The target was KaiC-like domain-containing protein.

Target sequence: MSIKDTAQSIIKSINGGDTLTSISLSAENFHEDTVKLVSVLVGKKLGGIYVTTSRPSSHIRAELEEAGADLSDLYFVDLVSMTVGGNTSDARTLFIESPTMLESILLNITLLERRLKSKRRFVMFDSVNGLSIYSEPKVLREFINVLGNSMRIKEIYSMLMTVKEQTDEELSSALNLLSDKMIGE

Starting binder sequence: MKKEDKEKDELLEKAMEILPEFMSPKTVEEVYEEFKNRSLEELKELYEEWAEIYKEFRGRFRKRRR

Computed backbone of the complex, before any changes:
């Protein structure tokens, strides 16, 4: 499945009323393809929240800007920059110390979603694999379930990004059970 | 001082008791300044949601297997 086909499937999923979707991408182009997906969504005037466990939000923002994306209704939850001693000053970003406090991610999302201007909204998690390093599978599964229920109530489209080569069968099975749709490779 | 302003100040104090557990000190400052500019109704809704998240999941997500 090409990234263009993946983006089309995401748009169909949104229009079909899905609210929690797992997106599987290969490791080779994972970051580049994730930026392309976000660029498509903001290009369609969705407002969004990008939760990053993989790279500093400043790097992701720079790549989106280089791609010509309109970031005016895009916000970040950054679980990386504090750990690596990066810049933690940005008006569109909330910084938290680490992914070991999963409830803090949800709390920060609730703050940022109130800043979104568009009625069509998404949350992207880059990545579930990053969260799985720090949490027992049962704890992560319960978090995803609580997240999914919260986002359904708020009518926010949630994308759980997974790296295909790093996703074991237990995680894949949990995502399939909890998600409205599985998309990608 | 209006009753609404006093109630808002009380909510702000309650929020400041929990936010440092979830955010960097700089982010807490930014959130606090934003909260001062929100209506009492918005603050009530947000605080109630945060309190529910905090109560429901506090021990689950902080207590990990070693």
């Amino acid at each position: 499945m090409s990234i263009k086909d993946t983006a089309q499937s995401i748009i169909k999923s949104i229009n079909g009323g899905d609210t929690l979707t797992s997106i599987s991408l290969s490791a080779e182009n994972f970051h580049e393809d994730t930026v392309k997906l976000v660029s498509v969504l903001v290009g369609k005037k969705l407002g969004g929240i990008y939760v990053t466990t993989s790279r500093p939000s400043s790097h992701i923002r720079a790549e989106l800007e280089e791609a010509g994306a309109d970031l005016s209704d895009l916000y970040f939850v950054d679980l990386v920059s504090m750990t690596v001693g990066g810049n933690t000053s940005d008006a569109r970003t909330l910084f938290i110390e680490s992914p070991t406090m999963l409830e803090s991610i949800l709390l920060n999302i609730t703050l940022l979603e109130r800043r979104l201007k568009s009625k069509r909204r998404f949350v992207m998690f880059d990545s579930v694999n990053g969260l799985s390093i720090y949490s027992e599978p049962k704890v992560l599964r319960e978090f995803i379930n609580v997240l999914g229920n919260s986002m359904r109530i708020k009518e926010i489209y949630s994308m759980l990004m997974t790296v295909k080569e790093q996703t074991d069968e237990e995680l894949s099975s949990a995502l399939n059970l909890l998600s409205d749709k599985m998309i990608g490779e | 001082m209006k009753k609404e302003d006093k109630e808002k100040d009380e909510l702000l104090e309650k929020a400041m008791e929990i936010l440092p557990e979830f955010m960097s000190p700089k982010t807490v400052e930014e959130v606090y300044e934003e909260f001062k500019n929100r209506s009492l109704e918005e603050l009530k809704e947000l605080y109630e949601e945060w309190a529910e998240i905090y109560k429901e999941f506090r021990g689950r997500f902080r207590k990990r297997r070693r």

All structures here were modelled, and every effect on binding is a prediction drawn from them, not a measurement.

## Variant 1: Ser24, Glu30, Glu42

The binder received glycine in place of Ser24, methionine in place of Glu30 and arginine in place of Glu42. Only Ser24 had steadily touched the target, lying against Met82 and sharing a backbone hydrogen bond with Phe95. As far as predicted binding went, the combination was detrimental. No reliable pose emerged, though glycine may have loosened the loop carrying that bond.

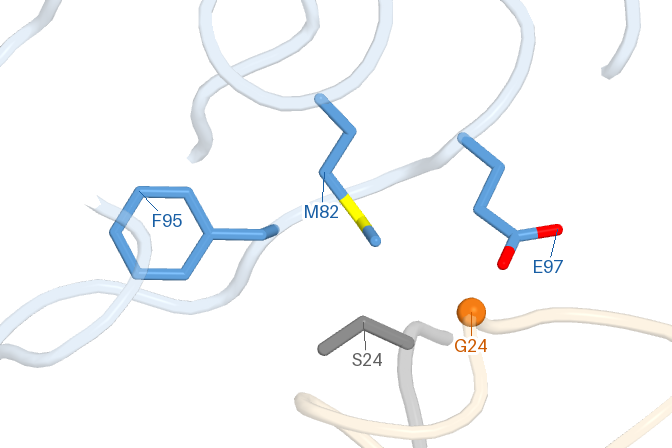
Glycine (orange) in place of Ser24 (grey), with target Met82, Phe95 and Glu97 (blue). The close-ups each come from a single predicted structure, whose polar contacts are dashed; the discussion ignores those that don't recur across predictions.

## Variant 2: Arg38, Arg64, Arg65

This variant had lysine in place of Arg38, glutamate in place of Arg64 and leucine in place of Arg65. Of these loop residues, Arg38 had grazed target Arg114, and Arg65 target Glu136. The mutations yielded a binder predicted to grip about as firmly as the parent sequence. Both contacts faded while Glu64 brushed target Glu136 and Val139, apparently an exchange of marginal interactions.

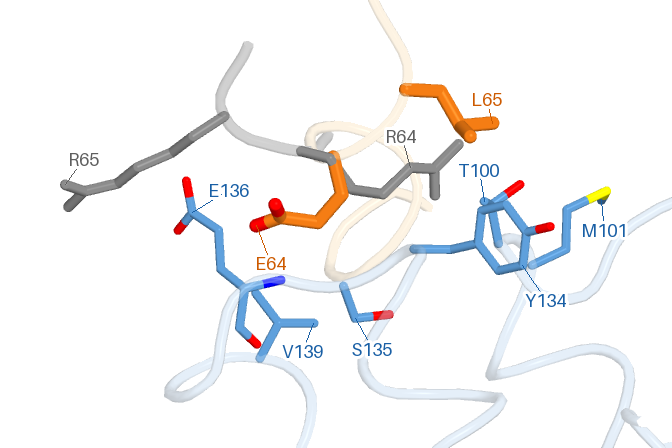
Glutamate and leucine in place of Arg64 and Arg65, with target Met101, Glu136 and Val139.

## Variant 3: Met23, Trp50, Phe61

Leucine stood in place of both Met23 and Trp50, and isoleucine in place of Phe61. On the target, Met23 had touched Asn108; Trp50 had met Leu107, Thr110 and Leu111; and Phe61 had covered Leu102, Glu103 and Val139. The short version: likely no change in binding. The pose was too uncertain to explain this tolerance.

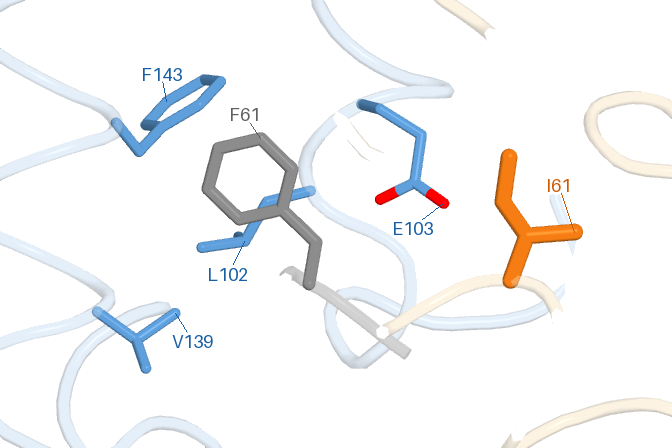
Isoleucine in place of Phe61, laid onto the parent's pose, with target Leu102, Glu103, Val139 and Phe143.

## Variant 4: Trp50

Leucine in place of Trp50 was next tried alone. This third-helix tryptophan had rested on target Leu107 and Leu111 and hydrogen-bonded to Thr110. Under this variant, interaction with the target was predicted to be essentially unaffected. Leu50 still met both target leucines, suggesting that nonpolar packing sufficed without the hydrogen bond.

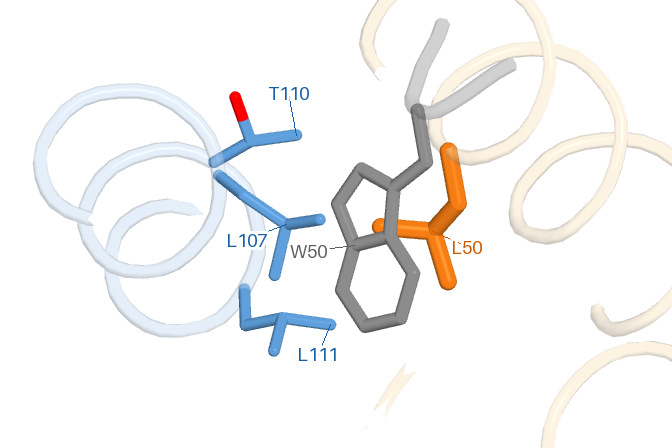
Leucine in place of Trp50, with target Leu107, Thr110 and Leu111.

## Variant 5: Arg62

Histidine went in place of Arg62, which had skimmed target Met101 and Glu103 from the third helix. For modelled binding, the mutation was inconsequential. His62 hydrogen-bonded to target Glu103 and binder Arg65 settled against target Met101, but binder Phe22 lost its backbone hydrogen bond to target Asn108, perhaps cancelling the gains.

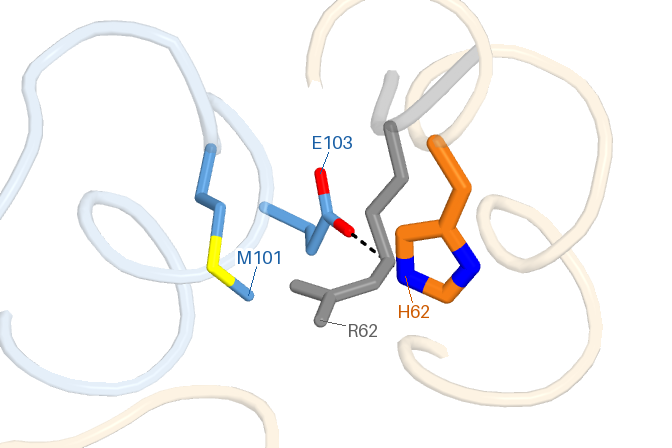
Histidine in place of Arg62, with target Met101 and Glu103.

## Variant 6: Thr27

The second helix took valine in place of Thr27, which had touched target Leu94 and hydrogen-bonded to the backbone of target Phe95. As far as computed binding went, this was neutral. The similarly shaped valine kept the packing, although positions 24 and 27 both lost their bonds to Phe95. A new contact between binder Met23 and target Leu107 may have compensated.

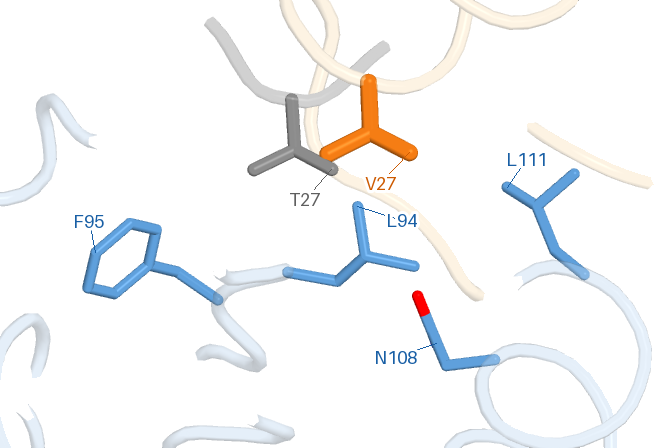
Valine in place of Thr27, with target Leu94, Phe95, Asn108 and Leu111.

## Variant 7: Glu34, Glu42, Glu45

Alanine in place of Glu34 accompanied arginine in place of Glu42 and tryptophan in place of Glu45. Glu34 had formed a salt bridge with target Arg115, Glu45 had grazed target Arg114, and Glu42 had no steady partner. The mutations yielded a binder expected to grip less firmly than the parent sequence, which remained the starting design. No dependable pose was found, but losing negative charge near target arginines was a plausible cause.

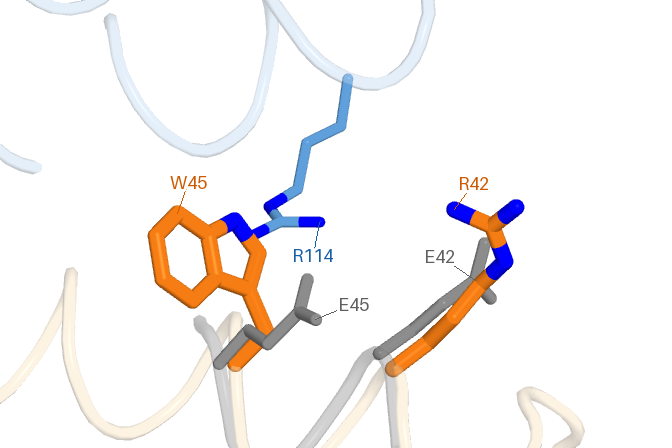
Tryptophan and arginine in place of Glu45 and Glu42, laid onto the parent's pose, with target Arg114.

## Variant 8: Thr27

Aspartate was tried in place of Thr27, the partner of target Leu94 and Phe95. The short version: likely far better binding, and this became the parent sequence. Asp27 kept the same packing and hydrogen bond, while binder Met23 left target Asn108, so the contacts did not explain the gain. Possibly the carboxylate accepted a stronger bond from the Phe95 backbone than the hydroxyl could.

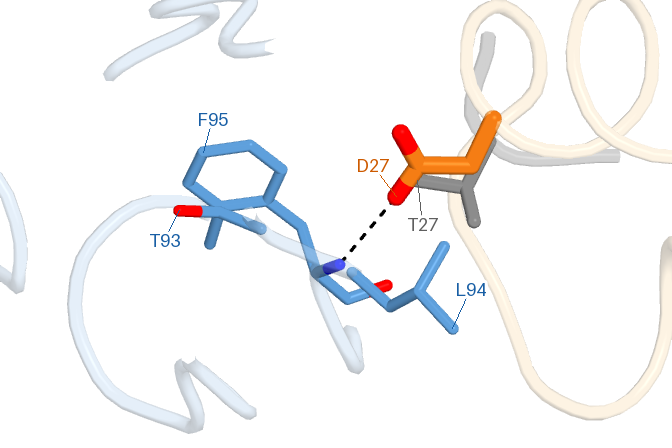
Aspartate in place of Thr27, with target Thr93, Leu94 and Phe95.

## Variant 9: Arg38, Glu45

Tyrosine in place of Arg38 came with aspartate in place of Glu45; both old residues had only brushed target Arg114. Under this variant, interaction was predicted to be favoured, and both mutations were carried forward. Tyr38 lay against Arg114, while Asp45 stayed marginal. An aromatic ring probably suited arginine better than another positive charge did, although the mutations were not separated.

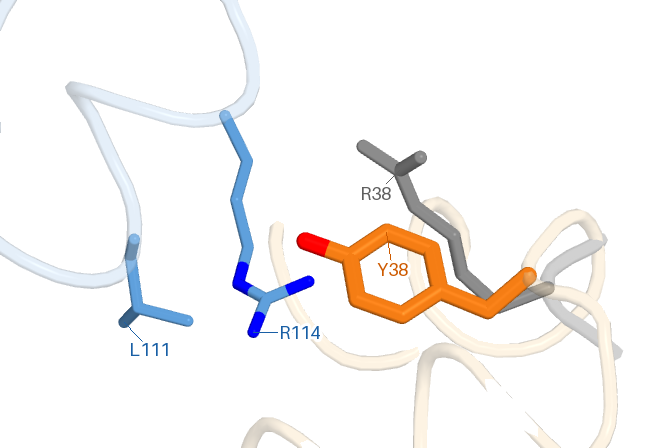
Tyrosine in place of Arg38, with target Leu111 and Arg114.

## Variant 10: Leu19

The first helix received phenylalanine in place of Leu19, which had just reached target Leu111. For predicted binding, this was very harmful. Phe19 found no steady partner, and despite gains elsewhere, binder Phe22 and Tyr54 lost their packing against target Asn108 and Leu107, respectively. The bulkier ring may have displaced its neighbours within the binder.

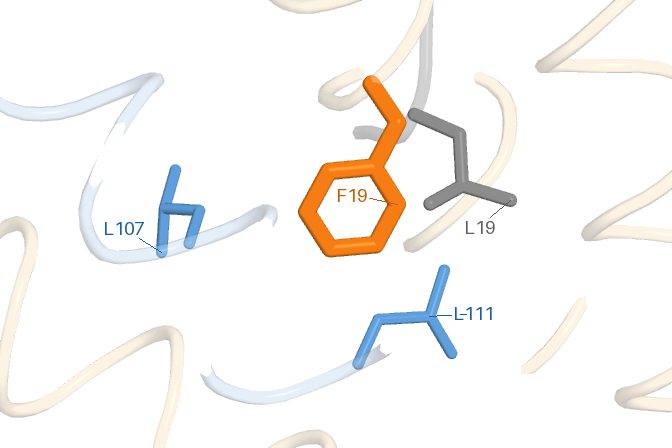
Phenylalanine in place of Leu19, with target Leu107 and Leu111.

## Variant 11: Leu46

Alanine stood in place of Leu46, which had leaned on target Arg114 from the third helix. As far as modelled binding went, this was detrimental. Ala46 still reached Arg114, but binder Phe22, Tyr54 and Glu56 lost packing contacts. Leucine's bulk may have helped seat the helix.

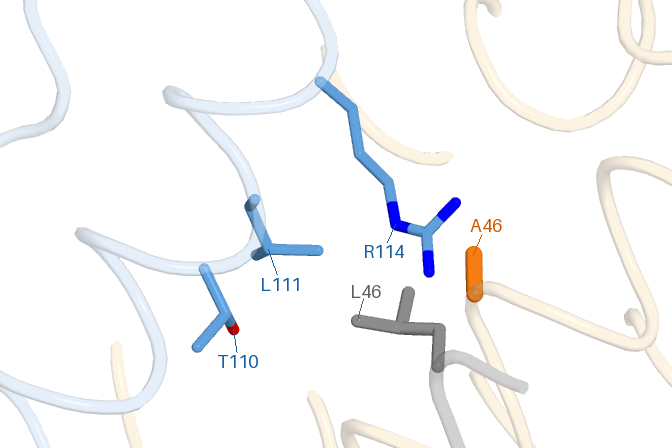
Alanine in place of Leu46, with target Thr110, Leu111 and Arg114.

## Variant 12: Ser24, Val31, Glu34

This variant had glutamate in place of Ser24, leucine in place of Val31 and glutamine in place of Glu34. On the target, Ser24 had met Met82 and Phe95, Val31 had touched Leu111, and Glu34 had paired with Arg115. The mutations yielded a binder predicted to grip far less firmly than the parent sequence. Without a trustworthy pose the cause stayed open, though neutral glutamine could not have preserved the salt bridge.

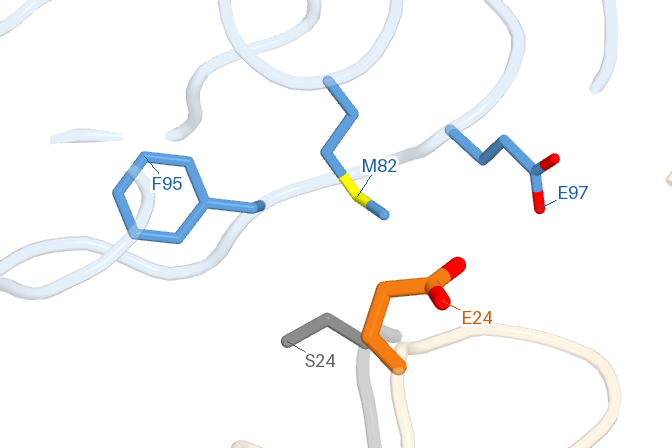
Glutamate in place of Ser24, with target Met82, Phe95 and Glu97.

## Variant 13: Asp27, Ile53

Isoleucine in place of Asp27 was paired with valine in place of Ile53. Asp27 had engaged target Leu94 and Phe95, and Ile53 target Leu106 and Leu107. The short version: likely much worse binding. The binder could not be placed reliably. Losing aspartate's earlier advantage probably mattered, and the shorter valine may also have packed less well.

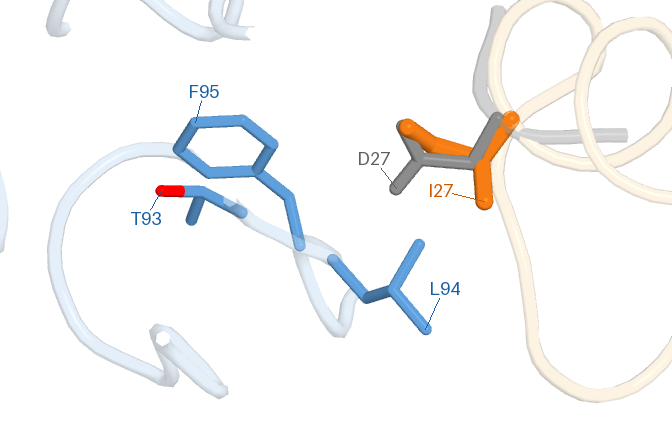
Isoleucine in place of Asp27, with target Thr93, Leu94 and Phe95.

## Variant 14: Tyr38

Valine went in place of Tyr38, the loop residue lying against target Arg114. Under this variant, interaction was predicted to be strongly disfavoured. Val38 made no lasting target contact, and packing shifted elsewhere. This single mutation supported a role for tyrosine, whose ring presumably spanned a gap that valine could not.

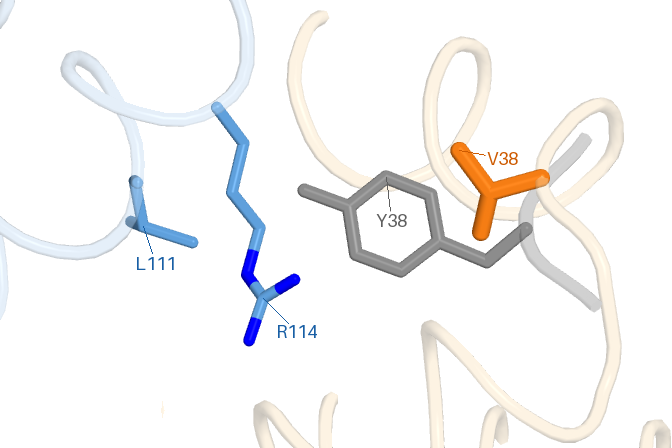
Valine in place of Tyr38, with target Leu111 and Arg114.

## Variant 15: Ile53, Glu56, Phe57

The third helix took alanine in place of Ile53, tryptophan in place of Glu56 and tyrosine in place of Phe57. On the target, Ile53 had touched Leu106 and Leu107, Glu56 had met Val146, and Phe57 had covered Glu103, Phe143 and Val146. For computed binding, the set was very harmful.

Ala53 lost target Leu106, and Trp56 spread over a patch including target Phe143 and Val146, which Tyr57 vacated. Tryptophan's broad contact may have come at the expense of better-fitting neighbours, but no mutation could be singled out.

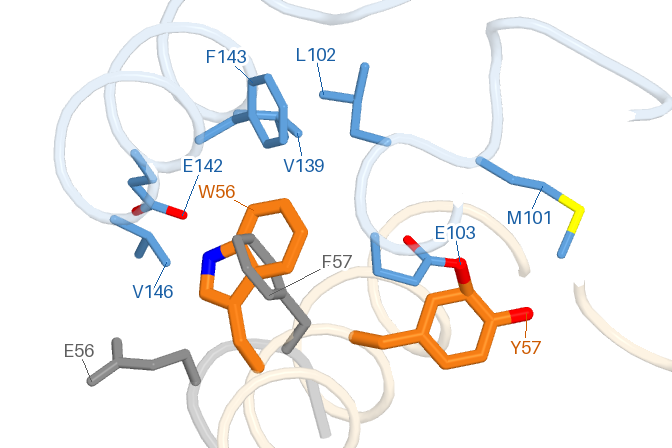
Tryptophan and tyrosine in place of Glu56 and Phe57, with target Met101, Glu103, Phe143 and Val146.

## Variant 16: Ser24, Lys26, Arg60

Histidine in place of Ser24 joined isoleucine in place of Lys26 and lysine in place of Arg60. On the target, Ser24 had engaged Met82 and Phe95, Lys26 had hydrogen-bonded to Ser89, and Arg60 had formed a salt bridge with Glu142. As far as predicted binding went, the combination was beneficial, and it was kept.

His24 retained serine's contacts and added packing against target Phe95 and Glu97. Ile26 nestled against target Met82, Asn87, Thr88 and Ser89, while Lys60 preserved the salt bridge. Broader packing probably outweighed the lost hydrogen bond, though individual contributions were unresolved.

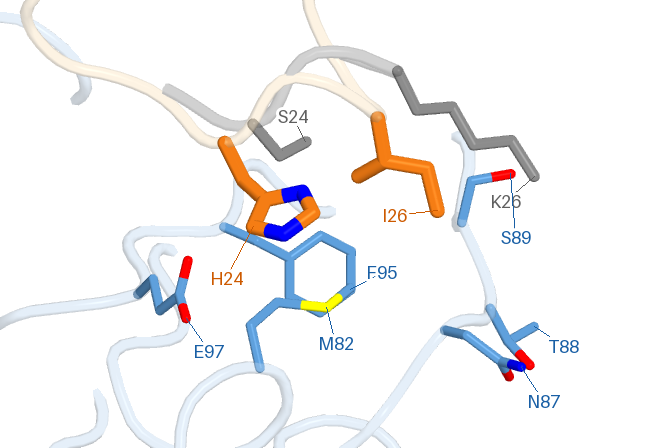
Isoleucine and histidine in place of Lys26 and Ser24, with target Met82, Asn87, Thr88, Ser89, Phe95 and Glu97.

## What the predictions favoured

Variant 16 was the best design, predicted to bind far better than the start. It carried His24, Ile26, Asp27, Tyr38, Asp45 and Lys60.

Final binder sequence: MKKEDKEKDELLEKAMEILPEFMHPIDVEEVYEEFKNYSLEELKDLYEEWAEIYKEFRGKFRKRRR

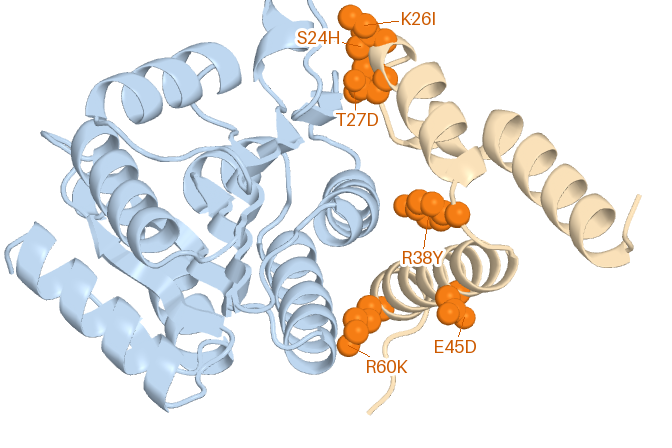
The final complex, with the target pale blue, the binder pale orange and the mutated side chains as orange spheres.

The modelled interface rested on nonpolar binder residues at positions 22, 31, 35, 46, 50 and 53, covering the target helix around Leu107 and Leu111. Binder Phe57 and Phe61 extended this surface to target Phe143 and Val139. Position 50 accepted either tryptophan or leucine.

Around that core, the predictions most clearly favoured aspartate at 27, facing the target's Phe95 backbone, and tyrosine at 38, against target Arg114. With less certainty, because the mutations came in groups, they favoured histidine at 24 and isoleucine at 26 near target Met82, and an acid at 34 opposite target Arg115. Either lysine or arginine at 60 paired with target Glu142.

The predictions disfavoured an aromatic ring at 19 and small side chains at 38 or 46. Combinations that removed the charge at 34, trimmed Ile53, or put glycine or glutamate at 24 also fared poorly, and added contacts alone did not ensure better predicted binding.